Side-chain swaps in a minibinder against TipA

The target was the HTH-type transcriptional activator TipA from a Bacillota bacterium.

Target sequence: MTNKEKFEGFKQKLIDDNEKKYGKEIREKYGEDTVNKSNAKMMNLTEEQYEKMIQVGKELEETLAEAFKTGDPAGELAQKAADLHKQWLGFSWPQYNKEAHAGLAQMYVEDERFTAYYDKEQPGTAEFLRDAIFIYTGMEK

Starting binder, 63 residues: SSRLDRFREAKDLVLPIAAYHFNEYRKMVDDDDDDDDDDDDDAEFYLKLIMAFVVNLFGALYQ

The two are predicted to dock like this:
Amino acid sequence: MTNKEKFEGFKQKLIDDNEKKYGKEIREKYGEDTVNKSNAKMMNLTEEQYEKMIQVGKELEETLAEAFKTGDPAGELAQKAADLHKQWLGFSWPQYNKEAHAGLAQMYVEDERFTAYYDKEQPGTAEFLRDAIFIYTGMEK
Amino acid sequence: SSRLDRFREAKDLVLPIAAYHFNEYRKMVDDDDDDDDDDDDDAEFYLKLIMAFVVNLFGALYQ
Repeated sequence: MTNKEKFEGFKQKLIDDNEKKYGKEIREKYGEDTVNKSNAKMMNLTEEQYEKMIQVGKELEETLAEAFKTGDPAGELAQKAADLHKQWLGFSWPQYNKEAHAGLAQMYVEDERFTAYYDKEQPGTAEFLRDAIFIYTGMEK
Repeated sequence: SSRLDRFREAKDLVLPIAAYHFNEYRKMVDDDDDDDDDDDDDAEFYLKLIMAFVVNLFGALYQ
């Protein structure tokens, strides 16, 4: 099975499983159009775009590691990391919303699976990224 | 409702959905007999796609 076939197959499985398990609840709470837009963005994500998304994610992780060493979430490296995270979101989000961006960053520090994703190399990295994103989006305070 | 209430509502729906998909992926991998040396790369490939999916959903719900 090619990487393209693996990607397309798993993407479709995620969408279908989510529709079966949660589709009714999401539509009831947020509306049909919300679910349709989310599904369409994921269905239109190509393997090539996904590979580019992964590359941006690696650059984010590398930049974030260096920014963390500075200890300054307002510094140039930390703000570059926040901007790379915004670029990463562009592959999956239909529209950028800075309030949603800050909200997502807060979710990263409130769930152990998301925290572990960024903290696997250095404990505290998820919180540092959240702080950088709050500054980047203007949501600090 | 307030901005904080909207954040809580989106998060409270998205986190259980994320857990469901991560757990279903883990179950699927337990039954896989693929012995290729690239299994770690494949695991990260699929887990990152689950992350992208969940993040997509959070952004859509917060709109």

All structures and binding outcomes here were computed, and none was measured.

For the Leu13Ile/Met28Leu/Lys48Ile candidate, predicted binding remained about that of the starting design, the initial reference. In the binder's first helix, Ile13 kept the target's Tyr30 and traded Glu25 and Ile26 for Lys29, while Leu28 only grazed the Phe10 that methionine had rested on. In the second helix, Ile48 settled against the target's Tyr50 and Ile54. Small gains and losses may have cancelled, and none of the swaps was kept.

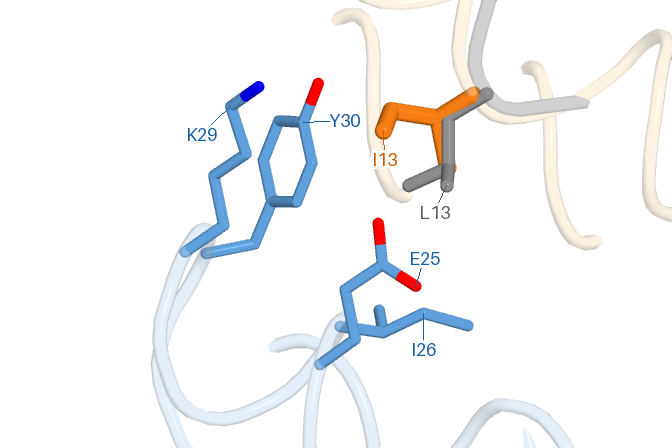
Leu13Ile near the target's Glu25, Ile26, Lys29 and Tyr30, with the old side chain gray, the new one orange and target residues blue. Dashes in these pictures mark polar contacts in a single prediction; the discussion ignores those that don't recur across predictions.

Gly59Glu gave predicted binding on par with the reference. Glycine, late in the second helix, had hardly reached the target's Trp93; glutamate lay against it and formed a salt bridge with Lys41. Exposed charge pairs often gain little over contact with water, which may explain the result. Gly59 stayed.

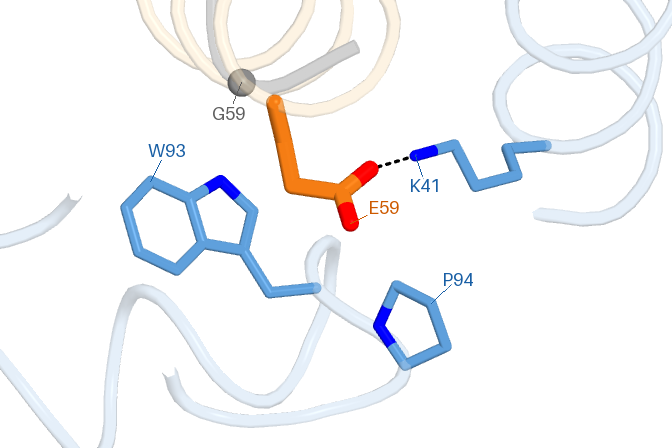
Gly59Glu with the target's Lys41, Trp93 and Pro94.

The Ala19Gln/Asn56Ser/Phe58Glu candidate was predicted to bind far less strongly than the reference and was dropped. No reliable bound arrangement emerged, so only the old contacts offer clues. Ala19 had been marginal, but Asn56 had hydrogen-bonded to the target's Ser38 and the backbone of Ser92, and Phe58 had covered Gly103, Leu104 and Met107. Putting a charge on that nonpolar patch was a plausible cause, though serine's shorter reach could also have mattered.

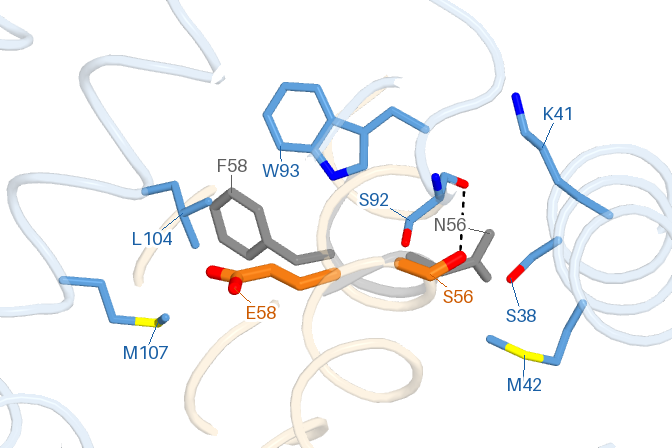
Asn56Ser and Phe58Glu with the target's Ser38, Lys41, Met42, Ser92, Trp93, Leu104 and Met107.

In the modelled complex, Phe45Met bound more favorably and became the reference. The ring, early in the second helix, had contacted the target's Phe7 and Tyr50. Methionine kept Phe7, left Tyr50 and reached Lys6 and Phe10, so its flexible chain may have fitted the target's first helix better. Elsewhere, the binder's Phe22 gained contact with the target's Phe114.

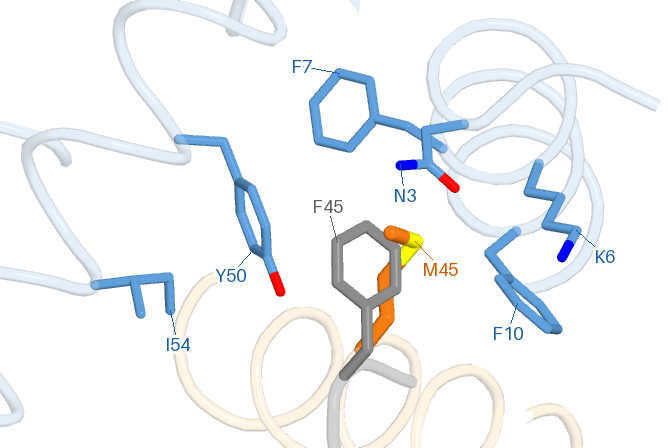
Phe45Met among the target's Asn3, Lys6, Phe7, Phe10, Tyr50 and Ile54.

With Arg3Lys/Ala19Trp, predicted binding went down, and neither swap was kept. Lys3 preserved the salt bridge to the target's Glu99 but lost arginine's additional close contact there. Trp19 touched the target's Arg113, as alanine had, and added a hydrogen bond to Asp111. The binder's Lys48 and Met51, however, lost the target's Tyr117 and Tyr118, respectively. The bulky indole may have shifted the fit, but it was not tested alone.

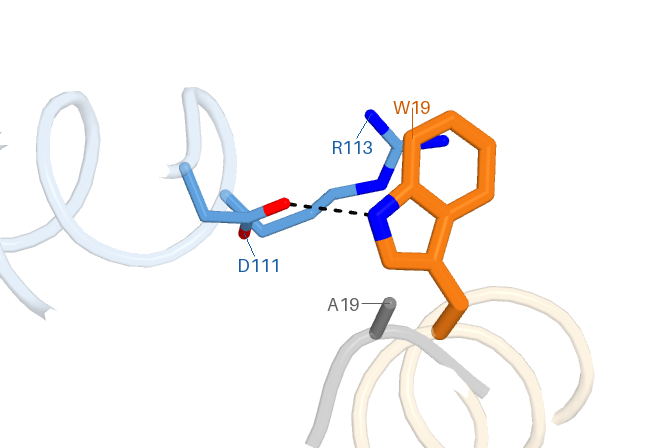
Ala19Trp beside the target's Asp111 and Arg113.

Glu9Asp/Pro16Arg/Ala52Phe made a binder predicted to be superior to the reference, and all three swaps were carried forward. Position 9 remained at the fringe of the target's Tyr30. Arg16 formed a salt bridge with the target's Glu25, despite lying near the positive Lys29, and replaced a proline, which generally strains a helix. Where Ala52 had touched only the target's Met53, phenylalanine also reached Met42, Leu45, Phe91 and Ser92. Either of these last two swaps could have supplied the gain.

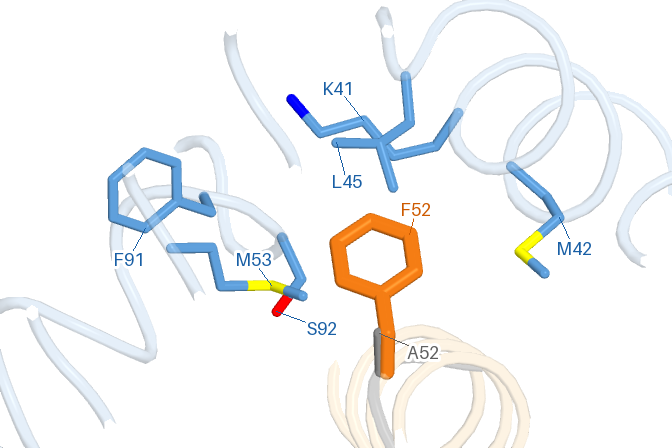
Ala52Phe with the target's Lys41, Met42, Leu45, Met53, Phe91 and Ser92.

For the Phe52Val/Phe53Met candidate, modelled binding persisted essentially unchanged, and the reference stood. Val52 retained only the target's Met42 and Met53. The binder's new Met53 kept the ring's contacts with the target's Asn18 and Met42 and added Leu14. Either that compensated for the smaller valine, or the large ring at 52 mattered less than its contacts suggested.

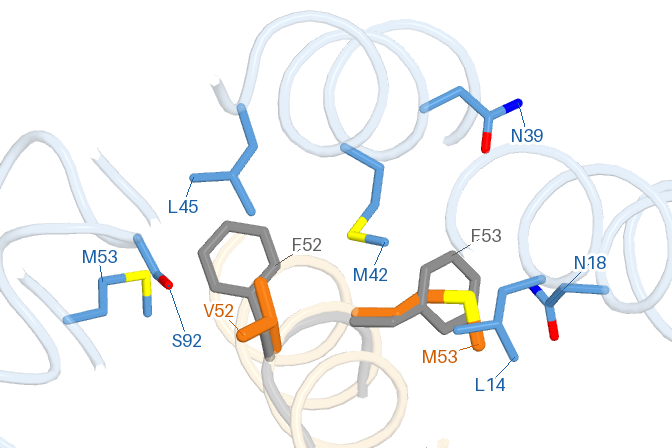
Phe52Val and Phe53Met with the target's Leu14, Asn18, Asn39, Met42, Leu45, Met53 and Ser92.

The binding computed for Lys48Gln was level with that of the reference, so lysine stayed. Glutamine preserved contact with the target's Tyr50 and Ile54 and the hydrogen bond to Tyr117. It gave up a salt bridge to Glu61 but also removed a positive charge near the target's Lys120, and those effects may have offset each other.

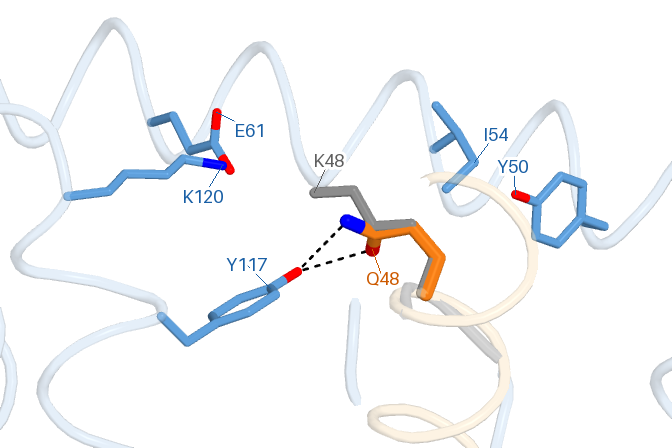
Lys48Gln among the target's Tyr50, Ile54, Glu61, Tyr117 and Lys120.

The Leu15Arg/Ile50Thr candidate was predicted to bind more strongly and took over as the reference. Leu15, in the first helix, had lain against the target's Met107 and Phe114. Arginine left Phe114 but kept Met107, adding a salt bridge to Asp111 and a hydrogen bond to the backbone of Glu110, albeit near the positive Arg113. A long chain with a charged tip suits such a border between nonpolar and acidic surface. Thr50 largely withdrew from the target's Leu14, making arginine the likelier contributor, though the two were never separated.

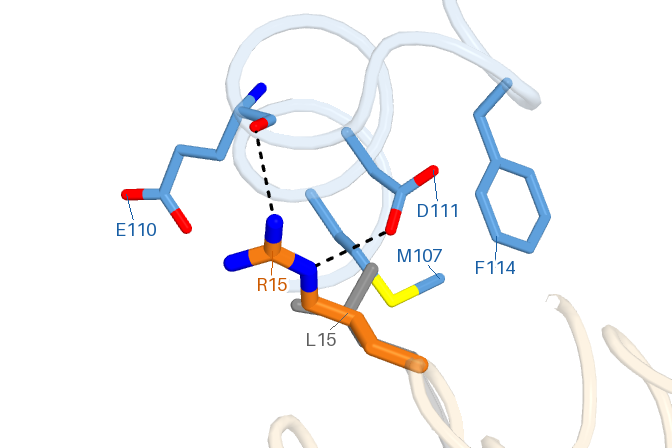
Leu15Arg with the target's Met107, Glu110, Asp111 and Phe114.

Asp42Ala/Leu47Arg/Gly59Met had less favorable computed binding than the reference and was set aside. Ala42 still touched the target's Phe10 but lost the salt bridge to Lys6. Arg47 kept leucine's contact with the target's Tyr117 while bringing a like charge close to Lys120. Both changes plausibly worsened the charge match, and the binder's Phe22 also lost the target's Phe114. Met59 gained contact with the target's Trp93, apparently without making up the difference.

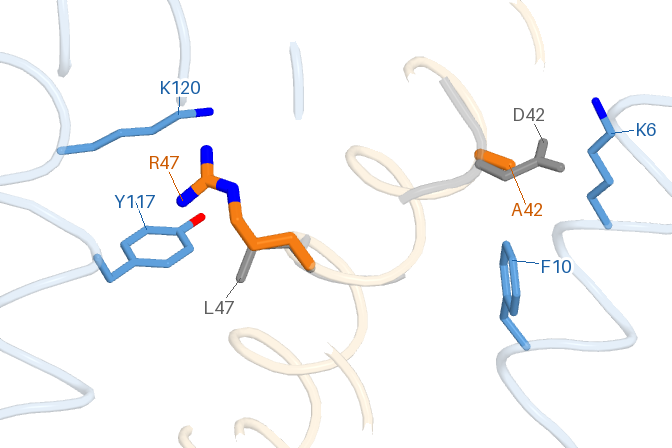
Asp42Ala and Leu47Arg with the target's Lys6, Phe10, Tyr117 and Lys120.

With Arg3Leu, predicted binding stayed put, and the swap was not adopted. Near the binder's amino terminus, a salt bridge to the target's Glu99 gave way to nonpolar contact with Glu99 and Met139. That peripheral charge pair therefore looked replaceable.

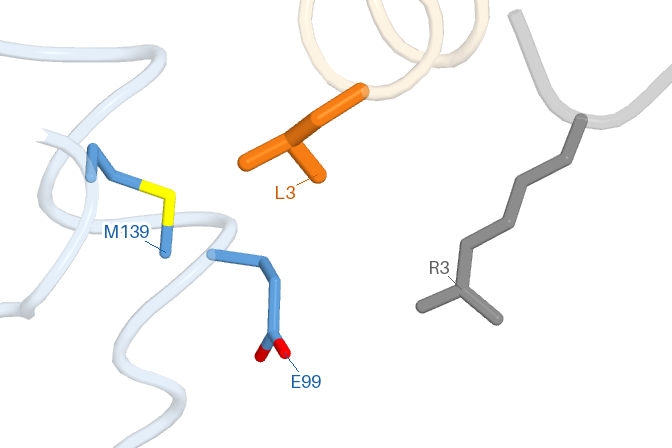
Arg3Leu near the target's Glu99 and Met139, with the old binder laid onto the new pose.

In predicted binding, Phe7Tyr/Met45Leu/Met51Ala left the binder inferior to the reference, which stood. The binder's position 7 went from skimming the target's Glu99 to having no consistent contact. Leu45 kept the target's Phe7 and Phe10 and added Tyr50. The conspicuous loss was at 51, where methionine had nestled among the target's Trp88, Tyr108, Phe114, Tyr117 and Tyr118, and alanine held none of them. Emptying that aromatic pocket was the likeliest cause, although the other swaps may have contributed.

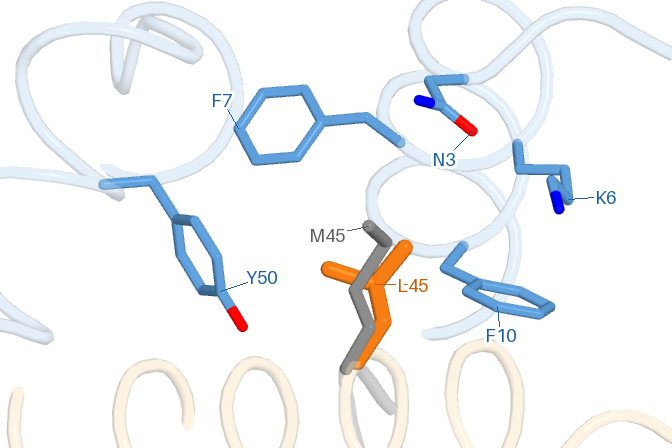
Met45Leu among the target's Asn3, Lys6, Phe7, Phe10 and Tyr50.

For the Tyr20Phe/Phe52Ser/Val54Leu candidate, computed binding held steady, and the reference was retained. Phe20 touched the target's Asp17, Lys21 and Tyr22 just as tyrosine had, and Leu54 stayed against Phe114. Ser52 surrendered most of the ring's contacts, keeping the target's Met53 and forming a hydrogen bond to Ser92. This second tolerated reduction at 52 further suggested that a large side chain was optional there.

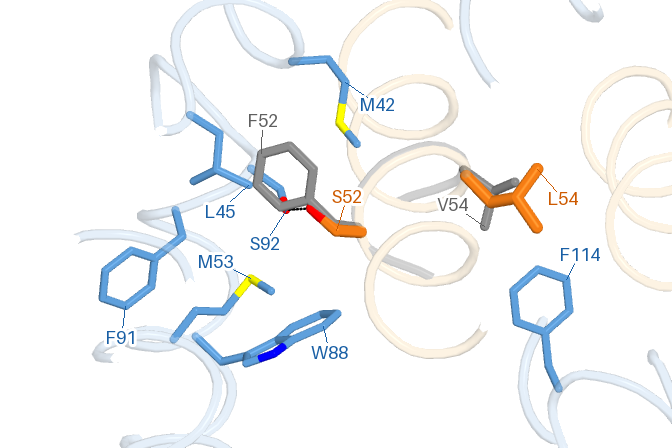
Phe52Ser and Val54Leu with the target's Met42, Leu45, Met53, Trp88, Phe91, Ser92 and Phe114.

Arg3Leu/Lys48Gln had predicted binding on par with the reference, as each swap had shown separately, and was not kept. Leu3 this time found no stable partner, while Gln48 again held the target's Tyr50, Ile54 and Tyr117. The salt bridges to the target's Glu99 and Glu61 could apparently both be spared at once.

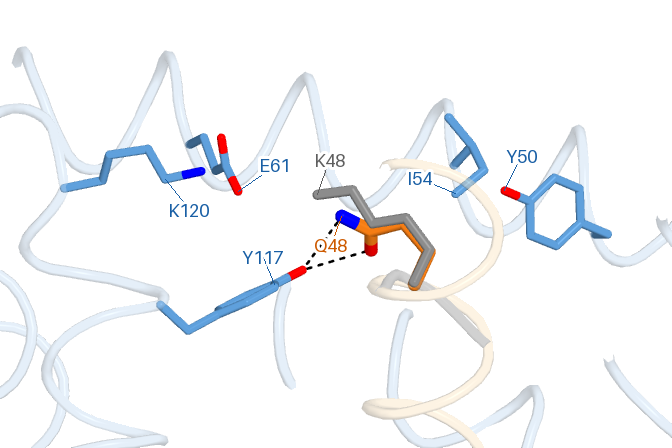
Lys48Gln, from the paired swap, with the target's Tyr50, Ile54, Glu61, Tyr117 and Lys120.

The Lys11Arg candidate was expected to bind about as strongly as the reference, so Lys11 remained. Both side chains stretched from the first helix across the target's Met107 to form a salt bridge with Glu110. Either long, basic residue evidently met the needs of this site.

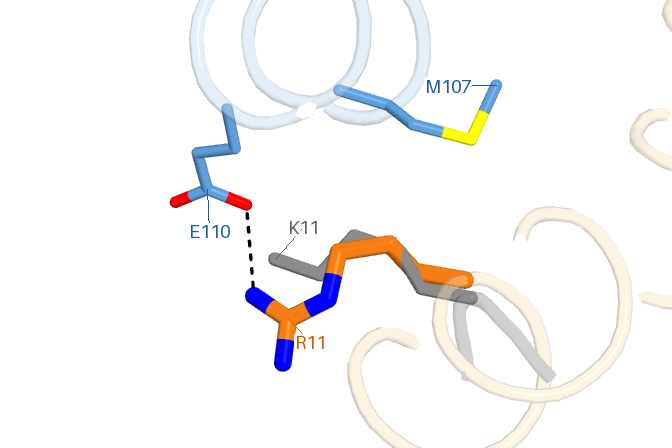
Lys11Arg with the target's Met107 and Glu110.

Phe22Met was computed to bind less favorably than the reference and was discarded. The first-helix phenylalanine had contacted the target's Arg113 and Phe114, whereas methionine kept only Arg113. Since this swap came alone, it pointed fairly directly to the value of the ring, probably through its contact with Phe114. The binder's Glu24 also lost its salt bridge to the target's Lys13.

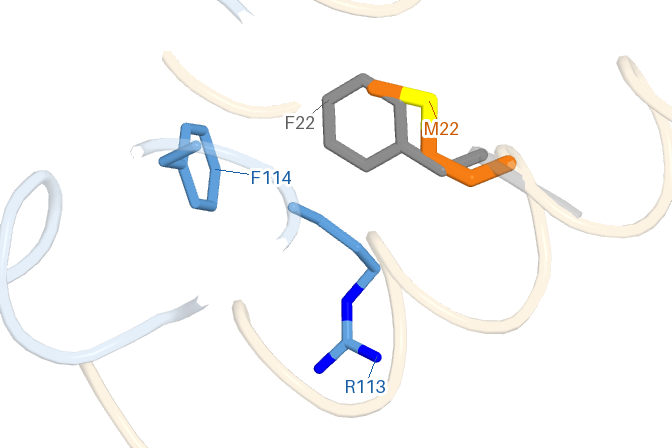
Phe22Met beside the target's Arg113 and Phe114.

With Asp9His/Tyr62Phe, modelled binding did not move, and the reference stayed. His9 only brushed the target's Tyr30, as aspartate had. Near the binder's carboxyl end, Phe62 sat more loosely against the target's Ala100 than tyrosine did and just reached Asn97. Both positions appeared to lie on a forgiving rim.

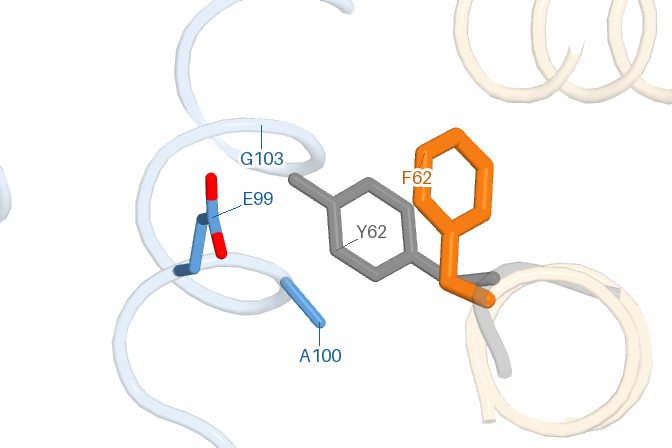
Tyr62Phe near the target's Glu99, Ala100 and Gly103.

Lys11Arg/Phe58Tyr left the binder about equal to the reference in predicted binding, and neither swap was carried forward. Arg11 again kept the target's Met107 and Glu110. Tyr58 retained the ring's contacts with the target's Trp93, Ala100, Leu104 and Met107, lost Gly103 and hydrogen-bonded to the backbone of Leu104. The site thus seemed to accept a hydroxyl on the ring without rewarding it.

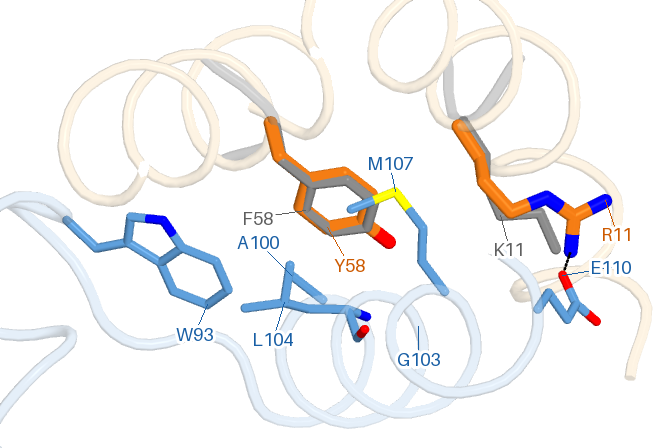
Phe58Tyr and Lys11Arg with the target's Trp93, Ala100, Gly103, Leu104, Met107 and Glu110.

For the Arg6Leu/Arg16Lys/Val54Lys candidate, predicted binding deteriorated sharply, and the swaps were dropped. Position 6 remained marginal, and Lys16 kept the salt bridge to the target's Glu25 while adding contact with Tyr22. Lys54, however, abandoned the target's Phe114 and hydrogen-bonded to Asn18, as the binder's His21 lost its own bond to Asn18 and its contact with Asp17. A charge at this nonpolar position, where leucine had been tolerated, was the leading suspect, though it was not isolated.

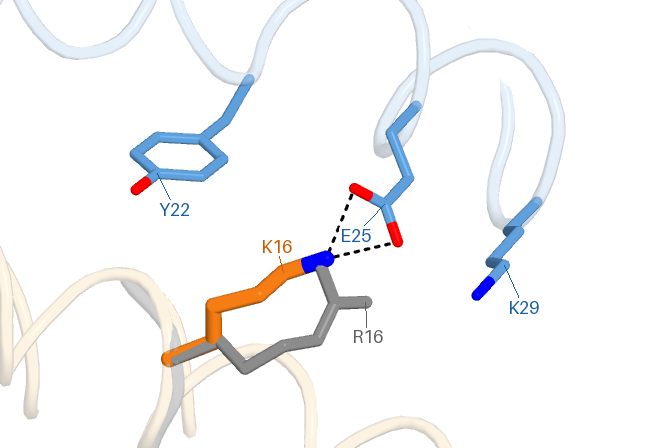
Arg16Lys with the target's Tyr22, Glu25 and Lys29.

The best design overall was the reference established by Leu15Arg/Ile50Thr, which also carried Phe45Met and Glu9Asp/Pro16Arg/Ala52Phe. It was predicted to bind far better than the starting design, with a confidently modelled interface.

Final binder: SSRLDRFRDAKDLVRRIAAYHFNEYRKMVDDDDDDDDDDDDDAEMYLKLTMFFVVNLFGALYQ

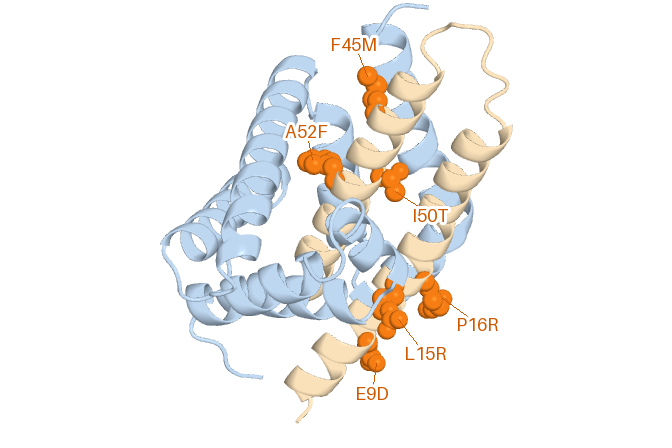
The whole final complex, with the target pale blue, the binder pale orange and side chains that differ from the start shown as orange spheres.

Taken together, the predictions favored a nonpolar core on the binder's second helix: methionine at 51 in the pocket around the target's Trp88 and Tyr117, valine or leucine at 54 against Phe114, and phenylalanine or tyrosine at 58 over Leu104 and Met107. They also favored retaining Asn56, which hydrogen-bonded to the target's Ser38. Support for these came from combined swaps. Single swaps gave firmer preferences for methionine over phenylalanine at 45, facing the target's Phe7 and Phe10, and for phenylalanine over methionine at 22, facing Arg113 and Phe114.

Around that core, the favored designs matched the target's charges, with lysine or arginine at binder position 11 for Glu110, arginine at 15 for Asp111, arginine at 16 for Glu25 and aspartate at 42 for Lys6. Binder positions 3, 9, 48, 52 and 62 accepted varied side chains, and an extra salt bridge or hydrogen bond did not by itself ensure a predicted gain. The predictions argued most strongly against candidates that put a charge at 54 or 58, and more tentatively against shrinking Met51, placing tryptophan at 19, or bringing a positive charge at 47 toward the target's Lys120.